# A minibinder and its mutants against a CheW-like domain

The starting design is a 91-residue minibinder directed at a CheW-like domain-containing protein from Cellvibrionales. All structures and binding effects described here are computed, with no experimental measurement behind them.

Target sequence: MSAEIEPFDLLVQLAEHVQALKPELPAQRKIQTSWSGIGFSILGQRMIAPLGEVVEMFPVPSVTRLPGVQDWVLGLANVRGRLMPLFDLEFFFGGQALSVSQTNKKKRRVLVLELGDLYAGLVVNEVYGMQHFPEDASIEPVPTEQQYLAPYSQGIHHQDGIVWMTFSPFSLVRDPRFFNAAAA

Starting design: MEARKLDRGDDMAIFEVTLLSRGGPDRFIAAFDPNALEPPRQLVIQDNPDLSSRRPAPGALVFVRIRDDMDPRLRAWLEEIADRMLEVLAQ

Structure prediction before any mutation:
Amino acid sequence: MSAEIEPFDLLVQLAEHVQALKPELPAQRKIQTSWSGIGFSILGQRMIAPLGEVVEMFPVPSVTRLPGVQDWVLGLANVRGRLMPLFDLEFFFGGQALSVSQTNKKKRRVLVLELGDLYAGLVVNEVYGMQHFPEDASIEPVPTEQQYLAPYSQGIHHQDGIVWMTFSPFSLVRDPRFFNAAAA
Amino acid sequence: MEARKLDRGDDMAIFEVTLLSRGGPDRFIAAFDPNALEPPRQLVIQDNPDLSSRRPAPGALVFVRIRDDMDPRLRAWLEEIADRMLEVLAQ
């Protein structure tokens, strides 16, 4: 006798649906001078998130730790009655050695994402606000020493002696490594 | 279905929920805002280390909000979990 579909299986199907979503975002072209995005940093690397992938930003709120999750899952925050998991990108990319980091915690910010049923916050080291680049800005490949970021980046751009790297939060949340939050 | 309170703050309650099935218990973490006046929005987290027959997706985080337009079976199930957690908090 086959069993009926159990509720847990329906929940798993919902999670898999979110991973399959591919939102269409317009290229940041022809907005004043060029494409635009939110500037932030992870482990000293300046990043640009595409306009439209980040819906909100704020300082890191109070967090309640979850049992049985990886170190880069900070826990849950209640943001105006809506529960939001927070993920620490410094830990995610830098590993466990950063648990006693000297990072300036007052500069940390949460980048809020919404994609389908996903509602999540990415904790980053610092936010620089909106960044605008010339229409003719060149994009170079992700450097060899930073290839671990290549799945989430279209490359780097040099401006005024600063190296900026594009970074797509939506690409990150679809990465199976990011989605597997359980501690081994 | 059983729900065991793990943590309670002013605006956050976290539970371990255990479902009994033919393959044994399924356990996961559920959280909600105990001050919500409407059925709570839920964050459901898959916690799978003790469930050998169910480990094809161990520990995946599932983030869900109860919506009117979702599968009615899933919505009813999530509402049952929320109601059970509220019952435990009222004790």

Binder residues F28, V62, L74 and W77 cover the target's N-terminal helix, while M12, L61 and F63 meet a nonpolar surface that includes target L76, L83, P85 and F87. Binder loops add polar links to target D9, N78, D117 and A182. Each mutant is made from the current lead, initially this design, and compared with it.

## G59->R, V62->M and W77->L

Binder G59 hydrogen-bonds to the backbone of target A182, V62 touches target L11 and A15, and W77 covers target P7, F8 and L11. Together the edits are predicted to be neutral and are not kept. R59 loses the backbone bond, while M62 and L77 stay against the helix; opposing effects may cancel.

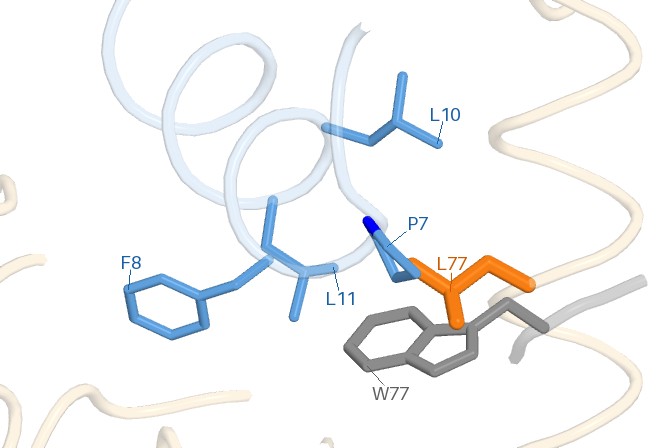
W77->L beside target P7, F8, L10 and L11, with the old side chain gray, the new orange and target residues blue. Throughout, dashed lines are the polar contacts of just the one model drawn; the text counts only contacts that most of the models share.

## D47->L

Binder D47 lies in a loop, without a stable target partner. The mutant ranks far better and becomes the current lead. L47 rests against target L11 and V12, so the gain probably comes from covering nonpolar helix surface, where burying a carboxylate would be costly.

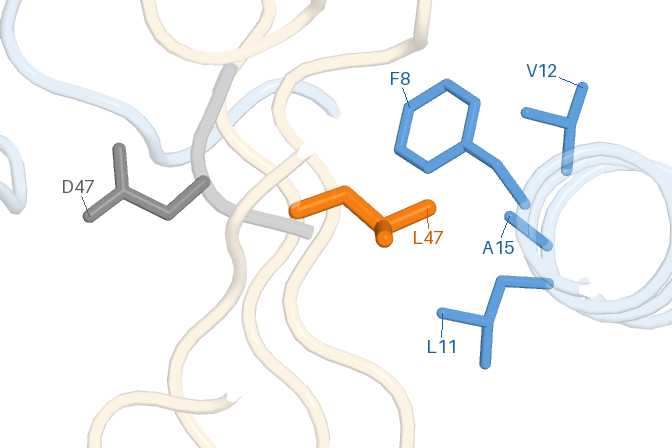
D47->L near target F8, L11, V12 and A15, with the old binder superimposed on the new pose.

## D33->R

In another binder loop, D33 hydrogen-bonds to target N78. Arginine brings a predicted loss. It reaches target G81 and L83 instead, and binder D11 also loses hold of N78, suggesting that the new contacts cannot replace this polar anchor.

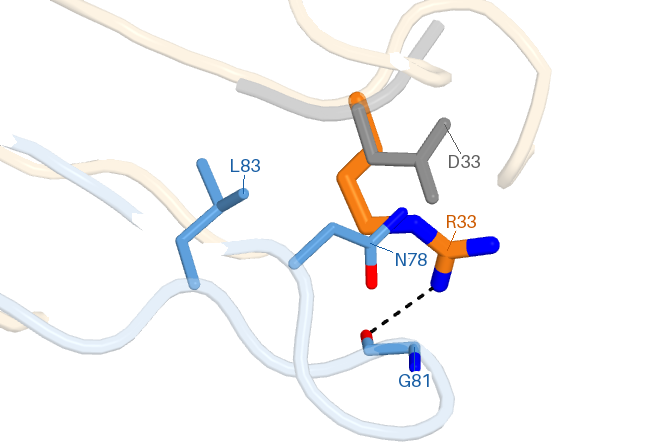
D33->R with target N78, G81 and L83.

## D33->S

Serine replaces the same binder aspartate, the partner of target N78. This mutant ranks worse. S33 retains the hydrogen bond and touches target L83, so aspartate's charge or geometry may matter beyond the bond itself.

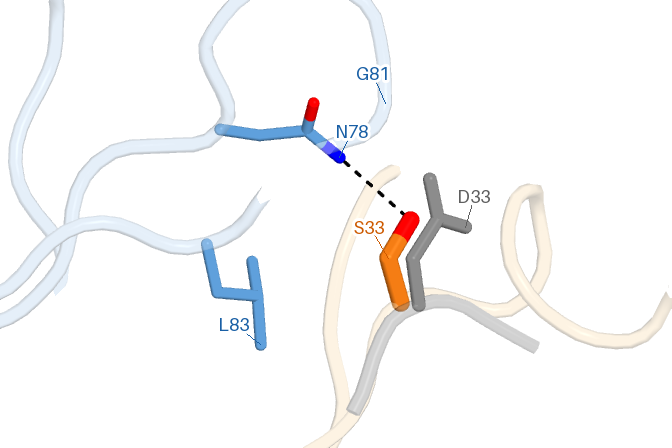
D33->S with target N78, G81 and L83.

## D7->S, F28->W and R54->L

In the current lead, D7 grazes target T64, F28 touches target L11, and R54 pairs with target E6. The combination is computed to be unfavorable. W28 extends to target F8, but S7 and L54 make no lasting contact. The lost salt bridge may contribute, though no edit is isolated.

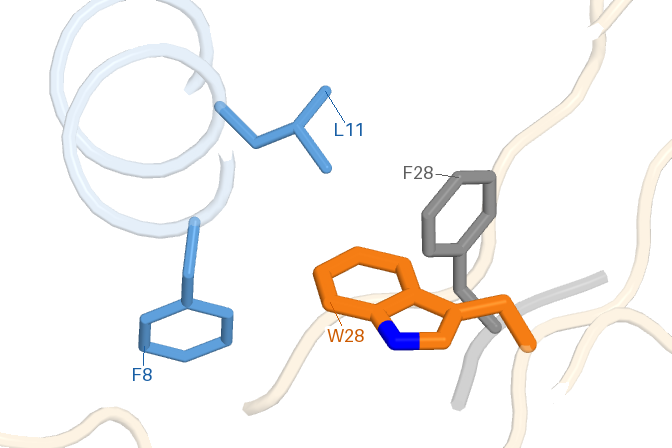
F28->W beside target F8 and L11.

## F32->D, Q42->F and R65->K

On the binder's strands, F32 brushes target L83, while Q42 and R65 lie by target R82. A large predicted loss follows. None of the replacements engages the target steadily, and binder L19 and F28 lose helix contacts, perhaps because the sheet sits differently.

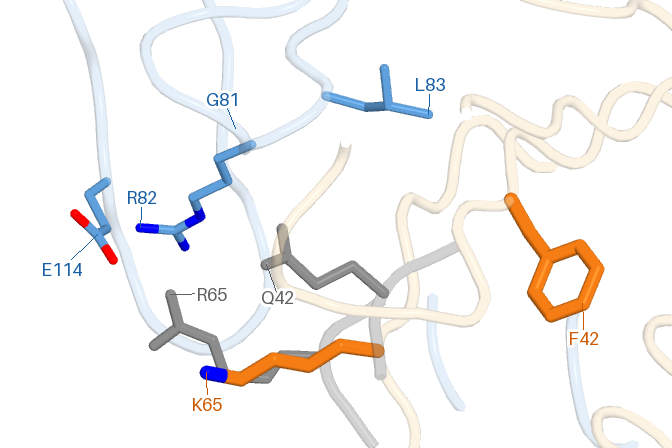
R65->K and Q42->F near target G81, R82, L83 and E114.

## L47->F, G59->P and R65->K

Binder L47 touches target L11 and V12, G59 bonds to the backbone of target A181 and A182, and R65 neighbors target R82. The mutant is predicted to bind more weakly. F47 covers more helix and K65 preserves the like-charge pairing, but proline, lacking an amide hydrogen, loses the backbone bonds, one plausible cause.

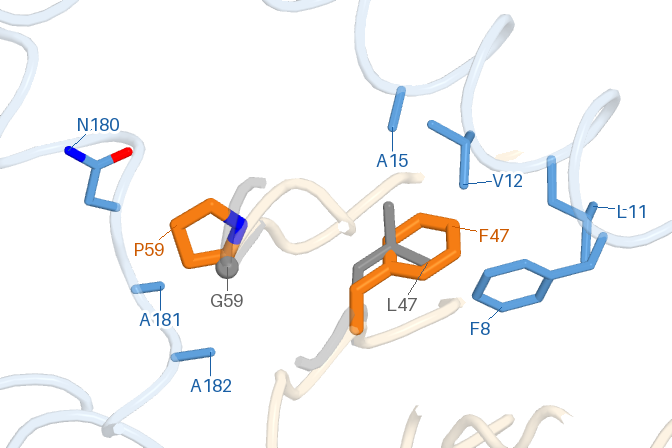
L47->F and G59->P with target F8, L11, V12, A15 and N180 to A182.

## G59->A

This edit adds a methyl group to the binder glycine bonded to target A181 and A182. It is predicted to be deleterious. A59 touches target N180 and A182 but, like arginine and proline, forfeits the backbone bonding. Glycine probably permits the required loop geometry; the earlier arginine's cost may have been masked by its companion edits.

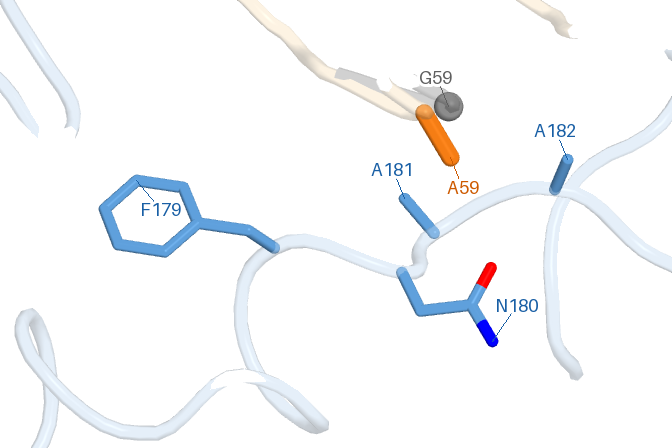
G59->A alongside target F179 to A182.

## R55->Y

Binder loop residue R55 forms salt bridges with target E6 and D9 and leans on target F8. Tyrosine ranks worse. Its contact with target V12 apparently cannot compensate for the lost charge pairing.

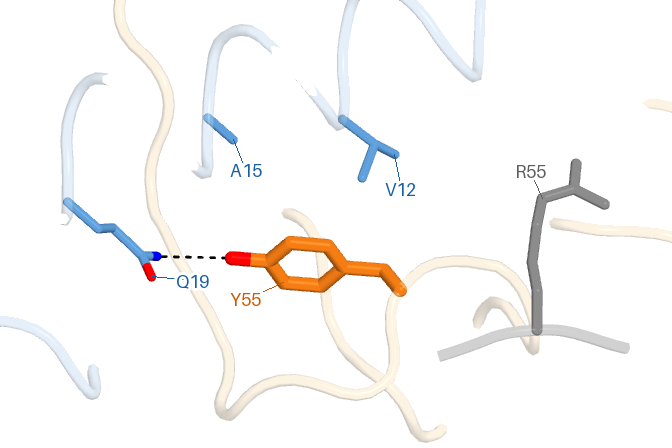
R55->Y near target V12, A15 and Q19, with the old binder superimposed on the new pose.

## L61->Q

From a binder strand, L61 nestles among target L66, P85 and F87. Glutamine is computed to be strongly unfavorable. It only skims target L66, V73, P85 and A181, probably because a polar amide is poorly suited to this hydrophobic patch.

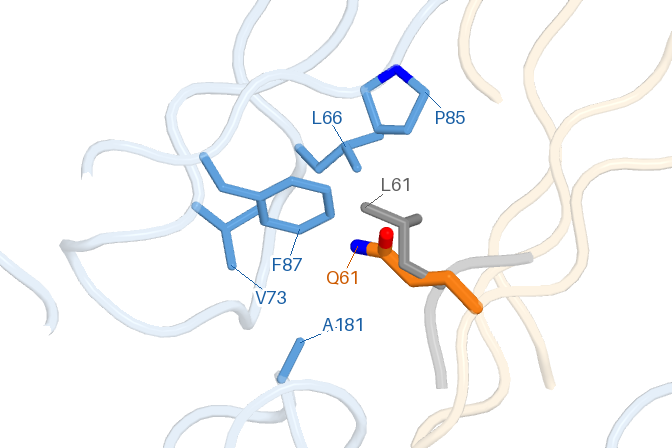
L61->Q among target L66, V73, P85, F87 and A181.

## F63->S

On the same binder strand, F63 contacts target L83 and Y119. Serine gives a predicted gain and joins L47 in the current lead. S63 touches target P85 and Y119, and both it and binder Q42 now hydrogen-bond to the backbone of target L83. Removing the ring may give polar groups access to that strand.

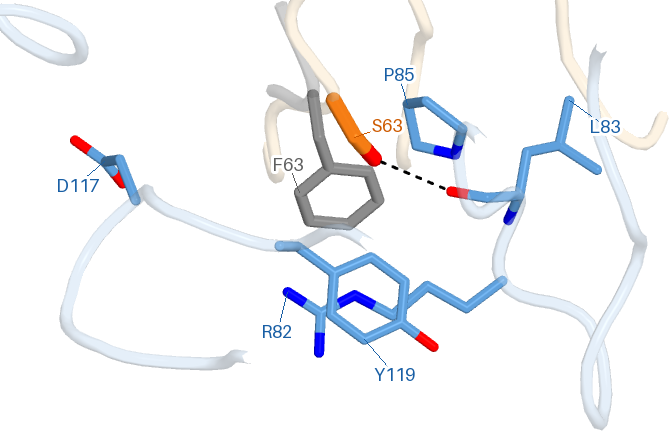
F63->S with target R82, L83, P85, D117 and Y119.

## R67->M

Binder loop residue R67 forms a salt bridge with target D117. Methionine ranks about the same, and the current lead stands. M67 has no persistent partner, suggesting that the bridge contributes little or that new contacts elsewhere offset it.

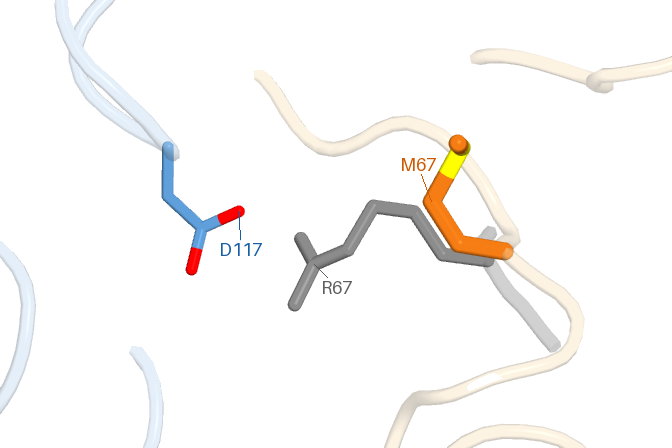
R67->M beside target D117.

## D26->I, D33->L and R65->E

Binder D26 touches target F8, D33 bonds to target N78, and R65 abuts target R82. The mutant is predicted to bind much more weakly. I26 keeps its contact and E65 gains a salt bridge to target R82, but L33 cannot make aspartate's hydrogen bond. This fits the other losses at position 33, although any of the edits could contribute.

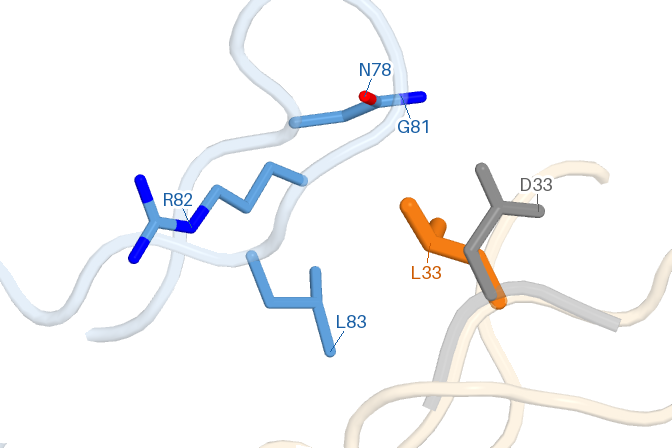
D33->L with target N78, G81, R82 and L83.

## G9->T, F32->L and W77->V

Binder G9 has no regular partner, F32 grazes target L83, and helical W77 touches target P7. The set is predicted to be beneficial, and all three edits enter the current lead. V77 contacts target P7 and L11, whereas T9 and L32 only brush target T64 and L83, respectively. Valine may fit the helix better, but the credit cannot be divided.

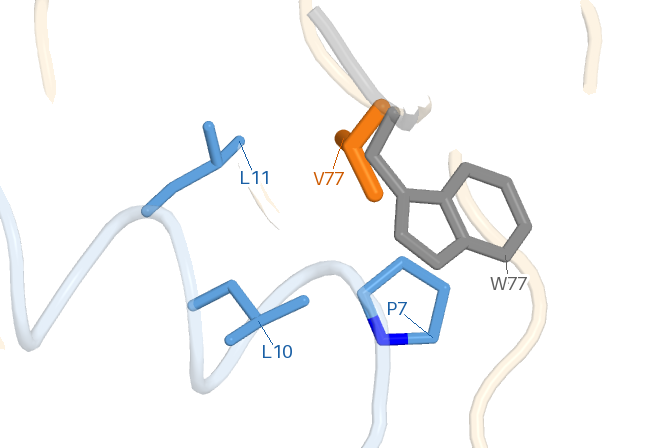
W77->V against target P7, L10 and L11.

## I29->F, R54->K and R73->M

Binder I29 lightly contacts target L66 and P67, R54 now lacks a stable partner, and R73 lies against target I5 and L10. The predicted effect is neutral, so the edits are dropped. F29 settles on target P67 while M73 retains only target L10, possibly an even trade.

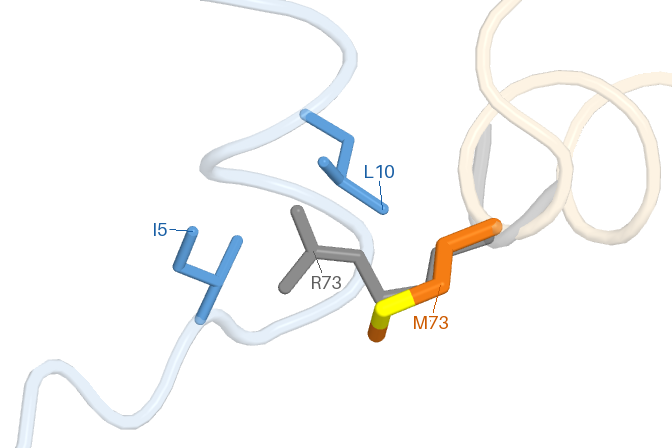
R73->M near target I5 and L10.

## S21->E

Binder loop residue S21 hydrogen-bonds to target E6. The ranking is essentially unchanged, and serine stays. E21 bonds to the backbone of target F8 but brings negative charge near target E6, effects that may balance.

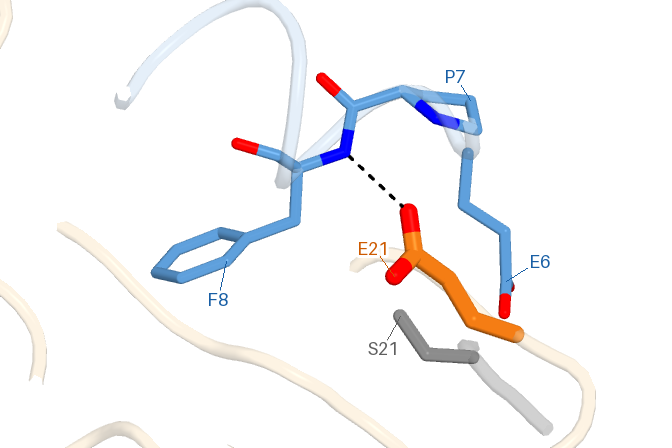
S21->E with target E6, P7 and F8.

## The final design and the target's preferences

The best design carries G9->T, F32->L, D47->L, F63->S and W77->V. It ranks far better than the start, and its interface is predicted with confidence.

Final design: MEARKLDRTDDMAIFEVTLLSRGGPDRFIAALDPNALEPPRQLVIQLNPDLSSRRPAPGALVSVRIRDDMDPRLRAVLEEIADRMLEVLAQ

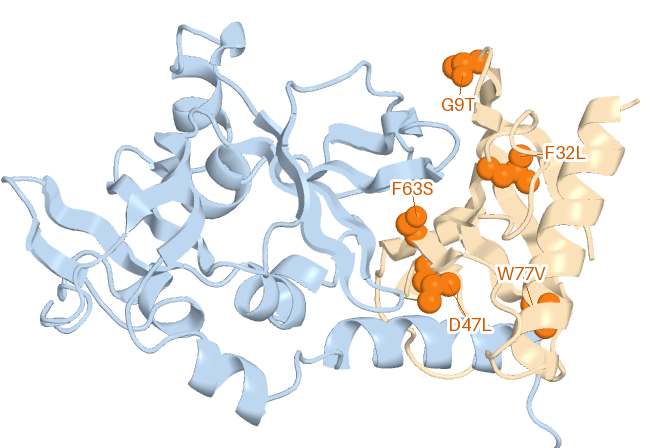
The final complex, with the target pale blue, the binder pale orange and side chains differing from the start as orange spheres.

The predictions favor hydrophobic coverage of two target surfaces. Binder L47 covers F8, L11 and V12 of the target helix, supported by binder F28 and V77, while binder L61 occupies the patch formed by target L66, P85 and F87. Around these they favor specific polar contacts: binder aspartate at 33 for target N78, a small serine at 63 for the backbone of target L83, and glycine at 59 for the target's C-terminal backbone. Arginine is preferred to tyrosine at binder position 55, although its salt bridges do not persist in the final model.

The predictions argue against aspartate at binder position 47, a polar amide at 61, a bulky ring at 63, and replacement of D33 or G59. A salt bridge alone is an unreliable guide, since the one to target D117 can be removed at little computed cost.